A protein surface that mixes oily, polar and charged side chains poses a chemical problem: a binder must fit it closely while compensating any polar group it strips of water. Here that surface belongs to shikimate kinase, and the binder is a nanobody.

Target sequence: METLAAAARNIVLIGMPGSGKSTIGALLARELAMPFIDTDLVLETREGRPLQQILDERGVTAFLALEESLLLSLNLAGHVVSTGGSAVYSPRAMGHLGKRGVVVFLDASLPVLRKRILNMGNRGIVLAPGRTLDDLYAERKPLYERYADLRISCDQDGPQKVLRKLLQELEIWSGPSKTA

Starting nanobody: QVQLQESGGGLVQAGGSLRLSCAASGRTDLIETVGWFRKAPGKEREFVAAIEWEDGSTYYADSVKGRFAFSRDNAKNTVYLQMNSLKPEDTAVYYCVALLLVPVTPTRPTIEAYWGQGTQVTVSS

Modelled complex:
């Protein structure tokens, strides 16, 4: 783990809303003594408003362009990075983030995502009109898989178990490679 | 590098007031924007307010607009969030974040972000 920080490589988390990117990212950063950045929070801070308000006022196309511009402006070394669920729509942004890092897909299955949203008691993420969680999942999962270097199943209970699995996989990735 | 120290949290009755502080040290000359966020149990992290370092422009989430006031003390590299008319739904851990524009490449600005550890605000009914 120190090898990733010493090499100034980032750990970039991608995945669906409800997959735990920000929670797991913050825990991982604390465990590895690496700085943490949540790109959604950076965007909100720079724009001075919540993401939903940006989306409502400017629409999806303008929002994605704003997100891409922010991501391309980030010059990060040795950070844990939590991305928005829509970051994978930008090949340029994903190329930039992956250039100096390992991209980790936090993969929560659709039944698990539904359960997590229901357990939040109608306070889950509001989907765009006419779209279901199933639609979003089907559209985005191939993109997450395309860009990921590592995939971590998040179907286990509790963020501590997910963190432990993630730490184990990162150690394998950054350690001695197995011969091909 | 910027270090952020938050303070001013605590327990207060509904309708009361608190003032949060976020003191910045290190490369504070590069700060572009400072923001406040909050995380409550069972809720998503929520943007609260931001201040632009250059001209002092402030921005607020609708949920706190008119009740919270963001300001800075130029002499101390410290920002304040005055929170008035507090409600139980304002209960959360409050975090400050500083965005720096770093001249890593002379032709393209780059951004670094730094976080505080958070301060607990509890509003009892």
């Amino acid at each position: 783990m120190e090898t990733l920080a010493a090499a100034a490589r980032n750990i970039v988390l991608i995945g669906m809303p409800g997959s735990g990117k920000s929670t797991i990212g913050a825990l991982l950063a604390r465990e590895l003594a690496m700085p943490f950045i949540d790109t959604d929070l950076v965007l909100e801070t720079r724009e001075g408003r919540p993401l939903q308000q940006i989306l409502d006022e400017r629409g999806v196309t303008a929002f994605l362009a704003l997100e891409e511009s922010l991501l391309l402006s980030l010059n990060l070394a040795g950070h844990v990075v939590s991305t928005g669920g829509s970051a994978v729509y930008s090949p340029r942004a994903m190329g930039h983030l992956g250039k100096r890092g390992v991209v980790v897909f936090l993969d929560a299955s659709l039944p698990v995502l539904r359960k997590r949203i229901l357990n939040m008691g109608n306070r889950g993420i509001v989907l765009a009109p006419g779209r279901t969680l199933d639609d979003l999942y089907a559209e985005r999962k191939p993109l997450y898989e395309r860009y990921a270097d590592l995939r971590i199943s998040c179907d286990q209970d509790g963020p501590q178990k997910v963190l432990r699995k993630l730490l184990q996989e990162l150690e394998i990735w950054s350690g001695p490679s197995k011969t091909a | 590098q910027v270090q952020l120290q938050e303070s001013g949290g605590g327990l207060v009755q509904a309708g009361g007031s608190l003032r949060l502080s976020c003191a910045a040290s290190g490369r504070t000359d590069l700060i572009e924007t400072v923001g406040w966020f909050r995380k409550a149990p069972g809720k998503e992290r929520e943007f609260v307010a931001a201040i632009e370092w250059e001209d002092g422009s402030t921005y607020y989430a609708d949920s706190v607009k008119g009740r919270f006031a963001f300001s800075r003390d130029n002499a101390k590299n410290t920002v304040y969030l005055q929170m008035n008319s507090l409600k139980p739904e304002d209960t959360a851990v409050y975090y400050c974040v500083a965005l720096l524009l770093v001249p890593v490449t002379p032709t393209r600005p780059t951004i670094e972000a730094y976080w505080g550890q958070g301060t607990q605000v509890t509003v009892s009914s």

All structures and binding effects are computed, not measured, and may be mistaken. Numbering runs sequentially along each chain, without an antibody scheme. Every edit is made to the nanobody and compared with the parent sequence, the best design so far.

## Leucine to glutamine at 99

Problem: Leu99 in CDR3 rests against the target's Val42, Thr45 and Arg46. What does L99Q do?

Solution: It is predicted to diminish binding sharply. No reliable complex emerges, probably because a polar amide poorly replaces hydrocarbon against this helix.

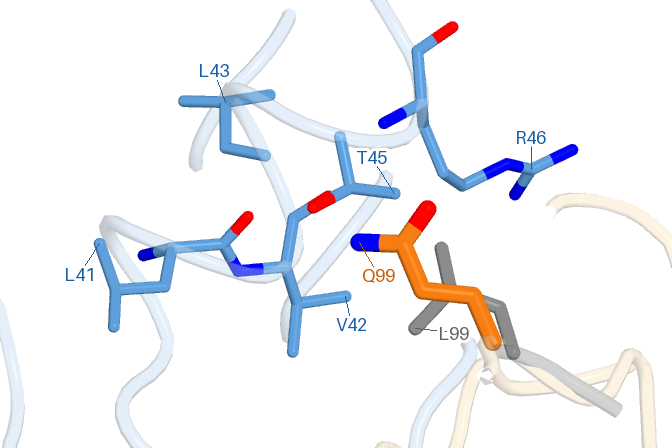
L99Q laid onto the parent pose, with the old side chain gray, the new one orange, and target residues including Val42, Thr45 and Arg46 blue. Throughout, dashed lines are the polar contacts of just the one model drawn; the text counts only contacts that most of the models share.

## Glycine to leucine at 35

Problem: Gly35 in CDR1 just grazes the target's Thr45. How does G35L fare?

Solution: Predicted binding is greatly diminished, and the model cannot place the nanobody confidently. There may be too little room for leucine.

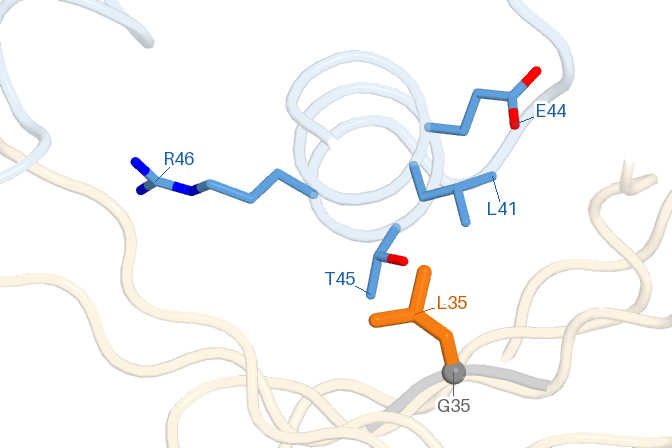
G35L overlaid on the parent pose, near target Leu41, Glu44 and Thr45.

## Threonine to aspartate at 110

Problem: Thr110 in CDR3 lies against the target's Asn75. What follows from T110D?

Solution: This edit is predicted to diminish binding heavily. Aspartate only skims target Ser73 and Asn75, suggesting that packing is traded for a charge without a partner.

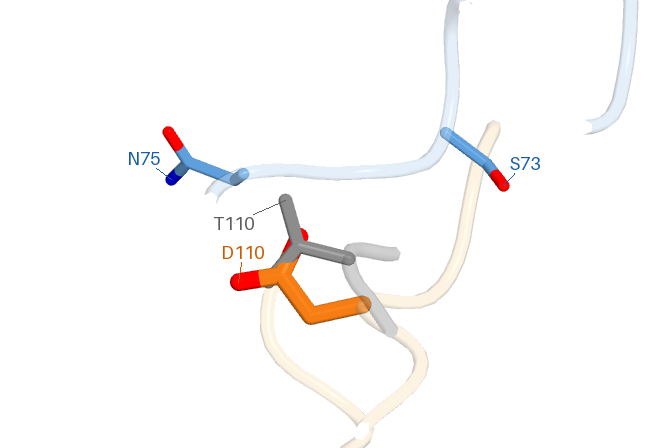
T110D beside target Ser73 and Asn75.

## Alanine to histidine at 50

Problem: Ala50 in CDR2 lightly touches the target's Thr45 and Gly48. What happens with A50H?

Solution: Binding is predicted to diminish steeply. The variant has no dependable docking position, perhaps because the ring crowds the end of the target helix.

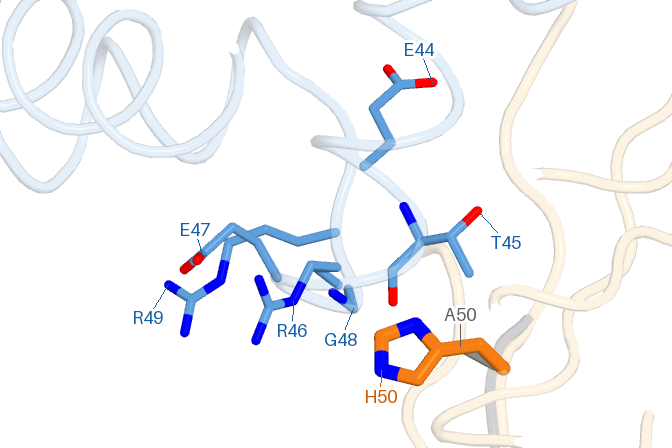
A50H on the parent pose, with target Glu44 through Arg49.

## Glycine to asparagine at 35

Problem: Gly35 makes marginal contact with the target's Thr45. What comes of adding an amide with G35N?

Solution: Asparagine is predicted to diminish binding severely, leaving the complex unresolved. Since polar and oily replacements both suffer, size is the likelier obstacle.

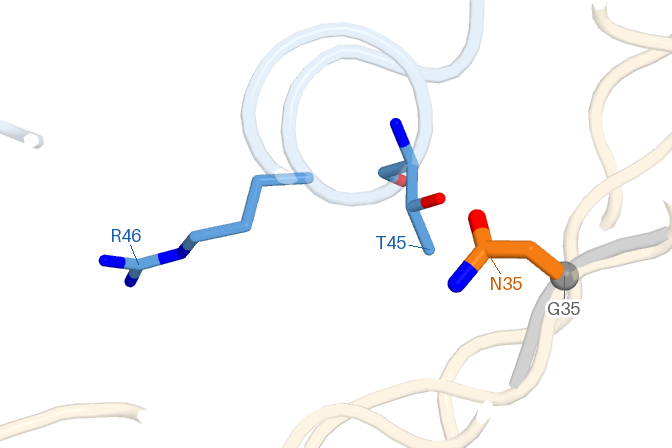
G35N superimposed on the parent pose, by target Thr45 and Arg46.

## Alanine to methionine at 113

Problem: Ala113 in CDR3 sits against the target's Ile37. How does A113M compare?

Solution: It is predicted to boost binding and enters the parent sequence. Methionine reaches target Ile37, Asp38, Leu41 and Val42, and its flexible chain plausibly fills a mostly oily patch between strand and helix. Elsewhere, Thr110 gains a hydrogen bond to the target's Asn75 backbone and Ile111 meets target Val42, while nanobody Arg45 loses its salt bridge to target Asp38.

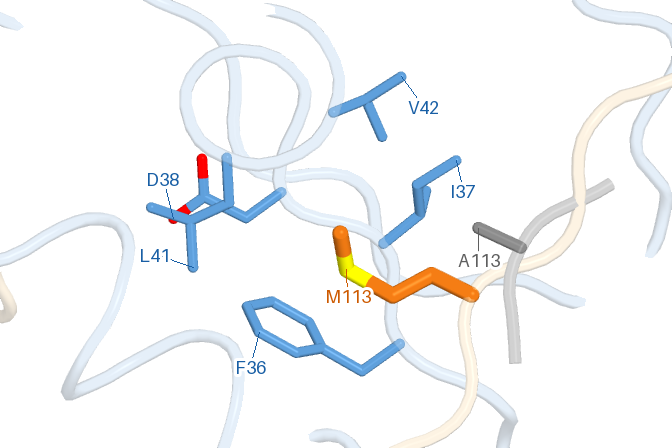
A113M among target Ile37, Asp38, Leu41 and Val42.

## Isoleucine to valine at 111

Problem: Ile111 in CDR3 presses on the target's Val42 and Arg46. What is the effect of I111V, one carbon shorter?

Solution: Modelled binding is strongly diminished. No trustworthy arrangement is found, hinting that isoleucine's full reach helps seat the loop.

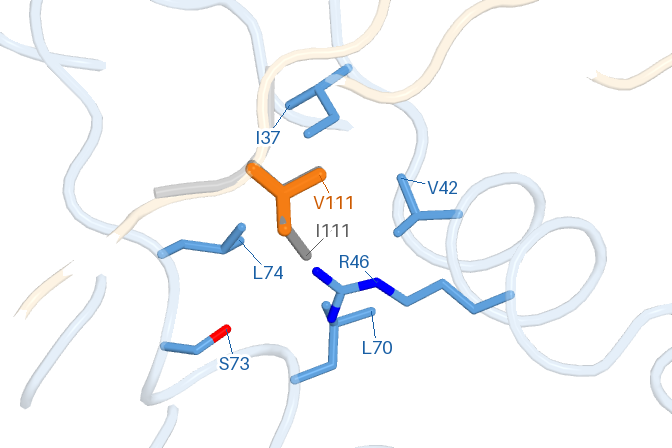
I111V near target Val42, Arg46 and Ser73.

## Isoleucine to glycine at 111

Problem: Ile111 contacts the target's Val42 and Arg46. Where does I111G lead?

Solution: Glycine is predicted to diminish binding drastically, and the docking is uncertain. Removing the side chain probably sacrifices packing and loosens CDR3.

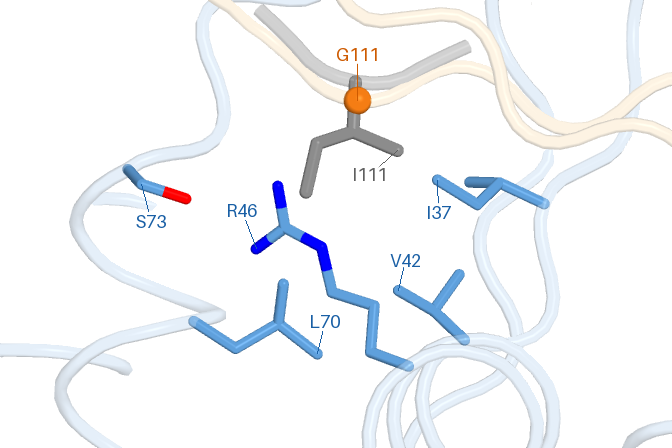
I111G placed on the parent pose, near target Ile37, Val42 and Arg46.

## Glycine to aspartate at 35

Problem: Gly35 scarcely reaches the target's Thr45. How does a negative charge, G35D, behave?

Solution: It is predicted to diminish binding sharply, with no convincing complex. Burying a carboxylate may compound the crowding.

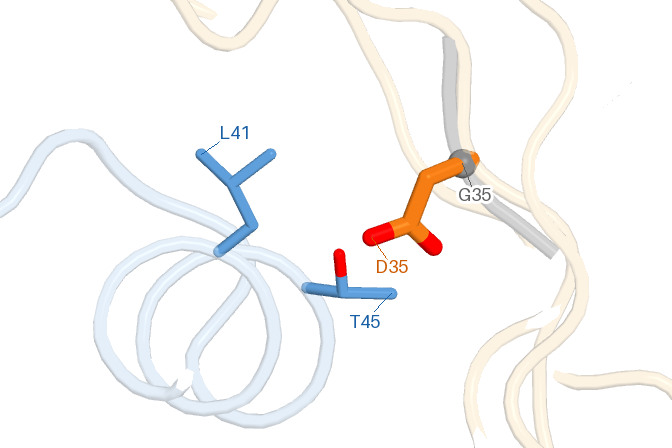
G35D on the parent pose, beside target Leu41 and Thr45.

## Leucine to alanine at 99

Problem: Leu99 now leans on the target's Val42 and Thr45. What does L99A change?

Solution: Predicted binding diminishes greatly, and the nanobody's placement is unclear. Together with glutamine, alanine suggests that this position needs both bulk and nonpolar character.

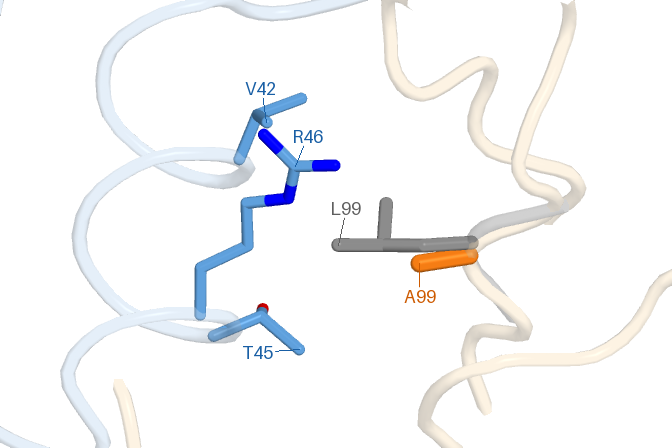
L99A overlaid on the parent pose, facing target Val42, Thr45 and Arg46.

## Leucine to valine at 101

Problem: Leu101 in CDR3 brushes the target's Arg46. How does L101V turn out?

Solution: Valine is predicted to boost binding and is carried forward. It still only brushes Arg46, so direct contact does not explain the gain. The backbone of nanobody Pro109 gains a hydrogen bond to target Asn75, possibly through a shift in the loop.

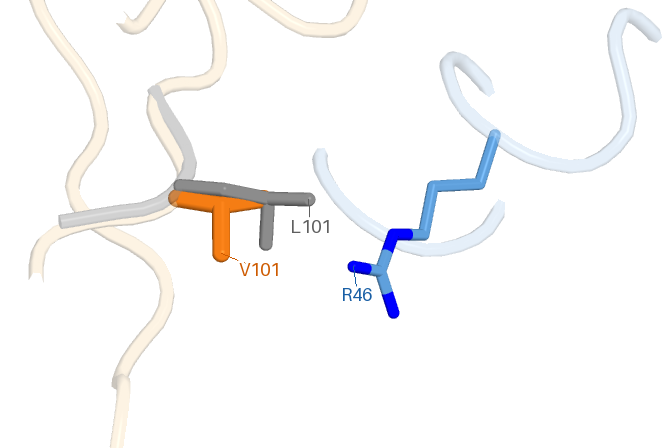
L101V next to target Arg46.

## Valine at 111 in a different background

Problem: With Val101 in place, Ile111 still lies on the target's Val42 and Arg46. What does I111V do now?

Solution: Again it is predicted to diminish binding heavily. Valine makes only glancing contacts with target Ile37, Val42, Arg46 and Leu76, apparently too short to fit snugly.

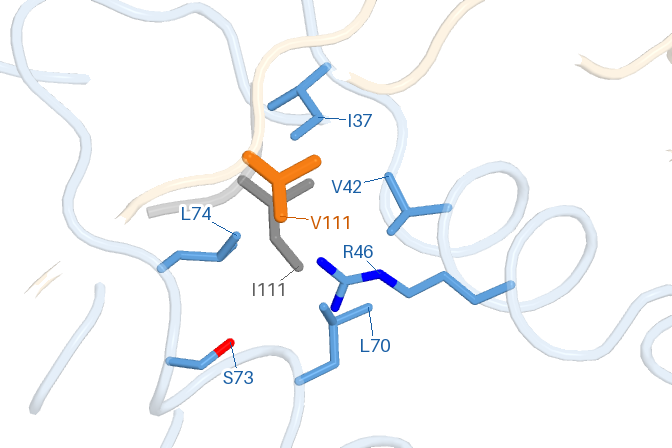
I111V amid target Ile37, Val42 and Arg46.

## Proline to phenylalanine at 109

Problem: The backbone of Pro109 in CDR3 hydrogen-bonds to the target's Asn75. What results from P109F?

Solution: Computed binding is severely diminished, without a credible bound structure. Proline may hold a loop shape that the bulkier, less constrained phenylalanine cannot.

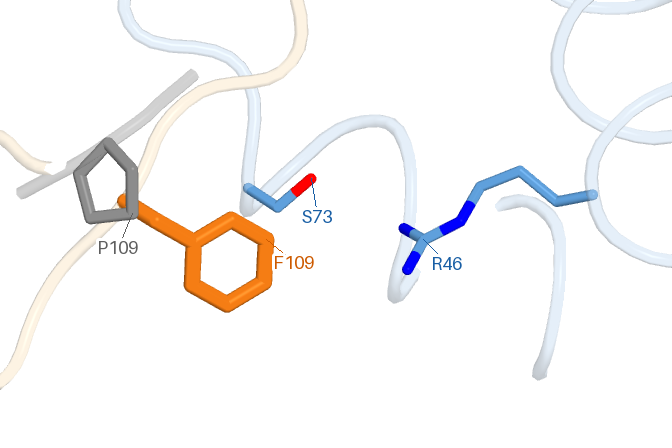
P109F with target Arg46 and Ser73.

## Arginine to glutamate at 108

Problem: Arg108 in CDR3 grazes the target's Asn75. What does reversing its charge with R108E do?

Solution: Binding is predicted to stay about the same, and the parent sequence keeps arginine. Glutamate touches Asn75 just as lightly, so charge seems to matter little here.

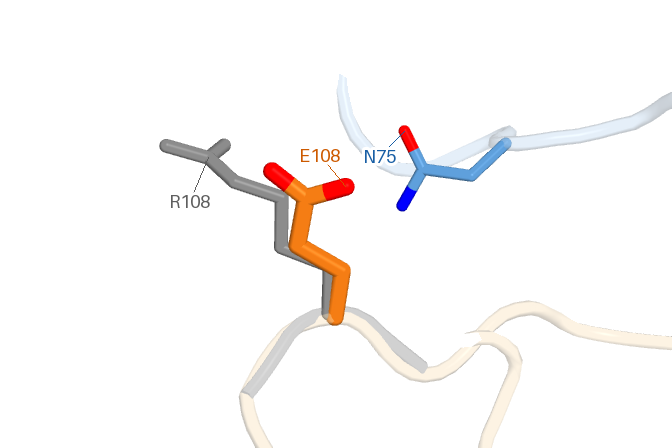
R108E beside target Asn75.

## Glycine to arginine at 35

Problem: Gly35 is just within reach of the target's Thr45. How does G35R perform?

Solution: Arginine is predicted to diminish binding steeply, and no settled complex appears. Oily, neutral polar, acidic and basic replacements all fare poorly, pointing to a lack of space.

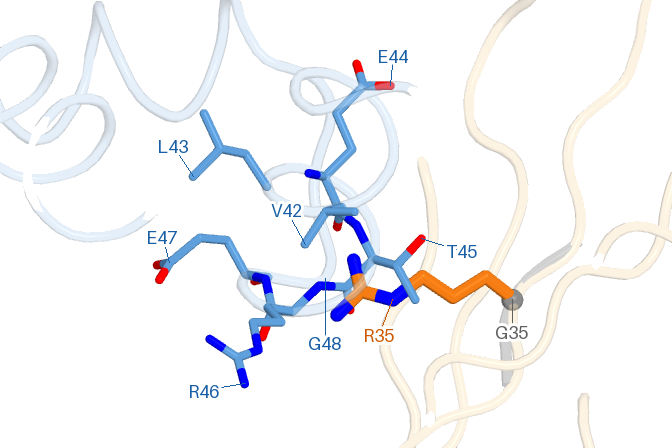
G35R laid onto the parent pose, with target Val42 through Gly48.

## Methionine to valine at 113

Problem: Met113 covers the target's Ile37, Leu41 and Val42. What happens with M113V?

Solution: This variant is predicted to diminish binding greatly. Valine keeps Ile37 and Val42 but misses Leu41, suggesting that length matters. Among other shifts, Pro109 loses its hydrogen bond to target Asn75 and Ile111 its packing against target Val42.

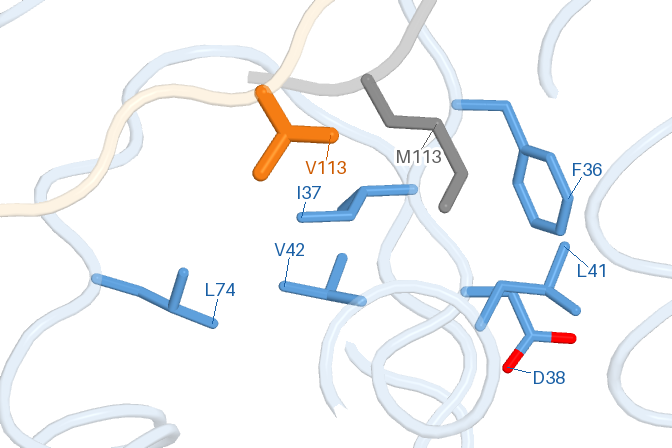
M113V near target Ile37, Leu41 and Val42.

## Glutamate to aspartate at 112

Problem: Glu112 in CDR3 rests on the target's His79. What does the shorter acid of E112D bring?

Solution: The edit is predicted to boost binding and is kept. Aspartate lies against target Leu76 and His79 and hydrogen-bonds to the histidine, probably because its carboxylate is better positioned. Leu99 regains target Arg46, while Ala50 and Ile111 ease off target Thr45 and Val42, respectively.

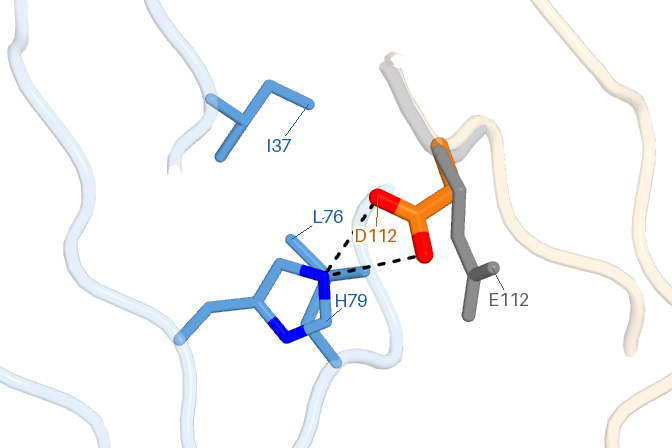
E112D with target Ile37, Leu76 and His79.

## What this target wants

The best design combines L101V/E112D/A113M and is predicted to boost binding greatly over the start.

Final nanobody: QVQLQESGGGLVQAGGSLRLSCAASGRTDLIETVGWFRKAPGKEREFVAAIEWEDGSTYYADSVKGRFAFSRDNAKNTVYLQMNSLKPEDTAVYYCVALLVVPVTPTRPTIDMYWGQGTQVTVSS

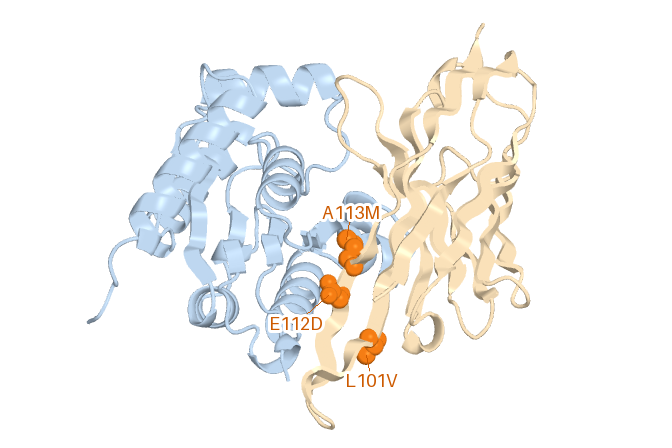
The final complex, with the target pale blue, the nanobody pale orange and the edited side chains as orange spheres.

The predictions favor sizeable nonpolar side chains against the target's Ile37 and its helix from Leu41 to Arg46: leucine at nanobody position 99, isoleucine at 111 and the long methionine at 113. Valine is preferred to leucine at 101, for no clear contact reason. Along the target's Asn75 to His79, they favor the hydrogen bonds made by nanobody Pro109, Thr110 and Asp112.

Other modelled contacts go untested by edits. Nanobody Glu32 forms a salt bridge with target Arg46, and the framework aromatics Phe37, Phe47 and Trp115 cover target Phe36, Leu41, Glu44 and Gly48 to Pro50.

In the nanobody, the predictions tolerate either charge at 108 but argue against enlarging Gly35, placing histidine at 50, shortening 99, 111 or 113, making 99 polar, or putting phenylalanine at 109 or aspartate at 110.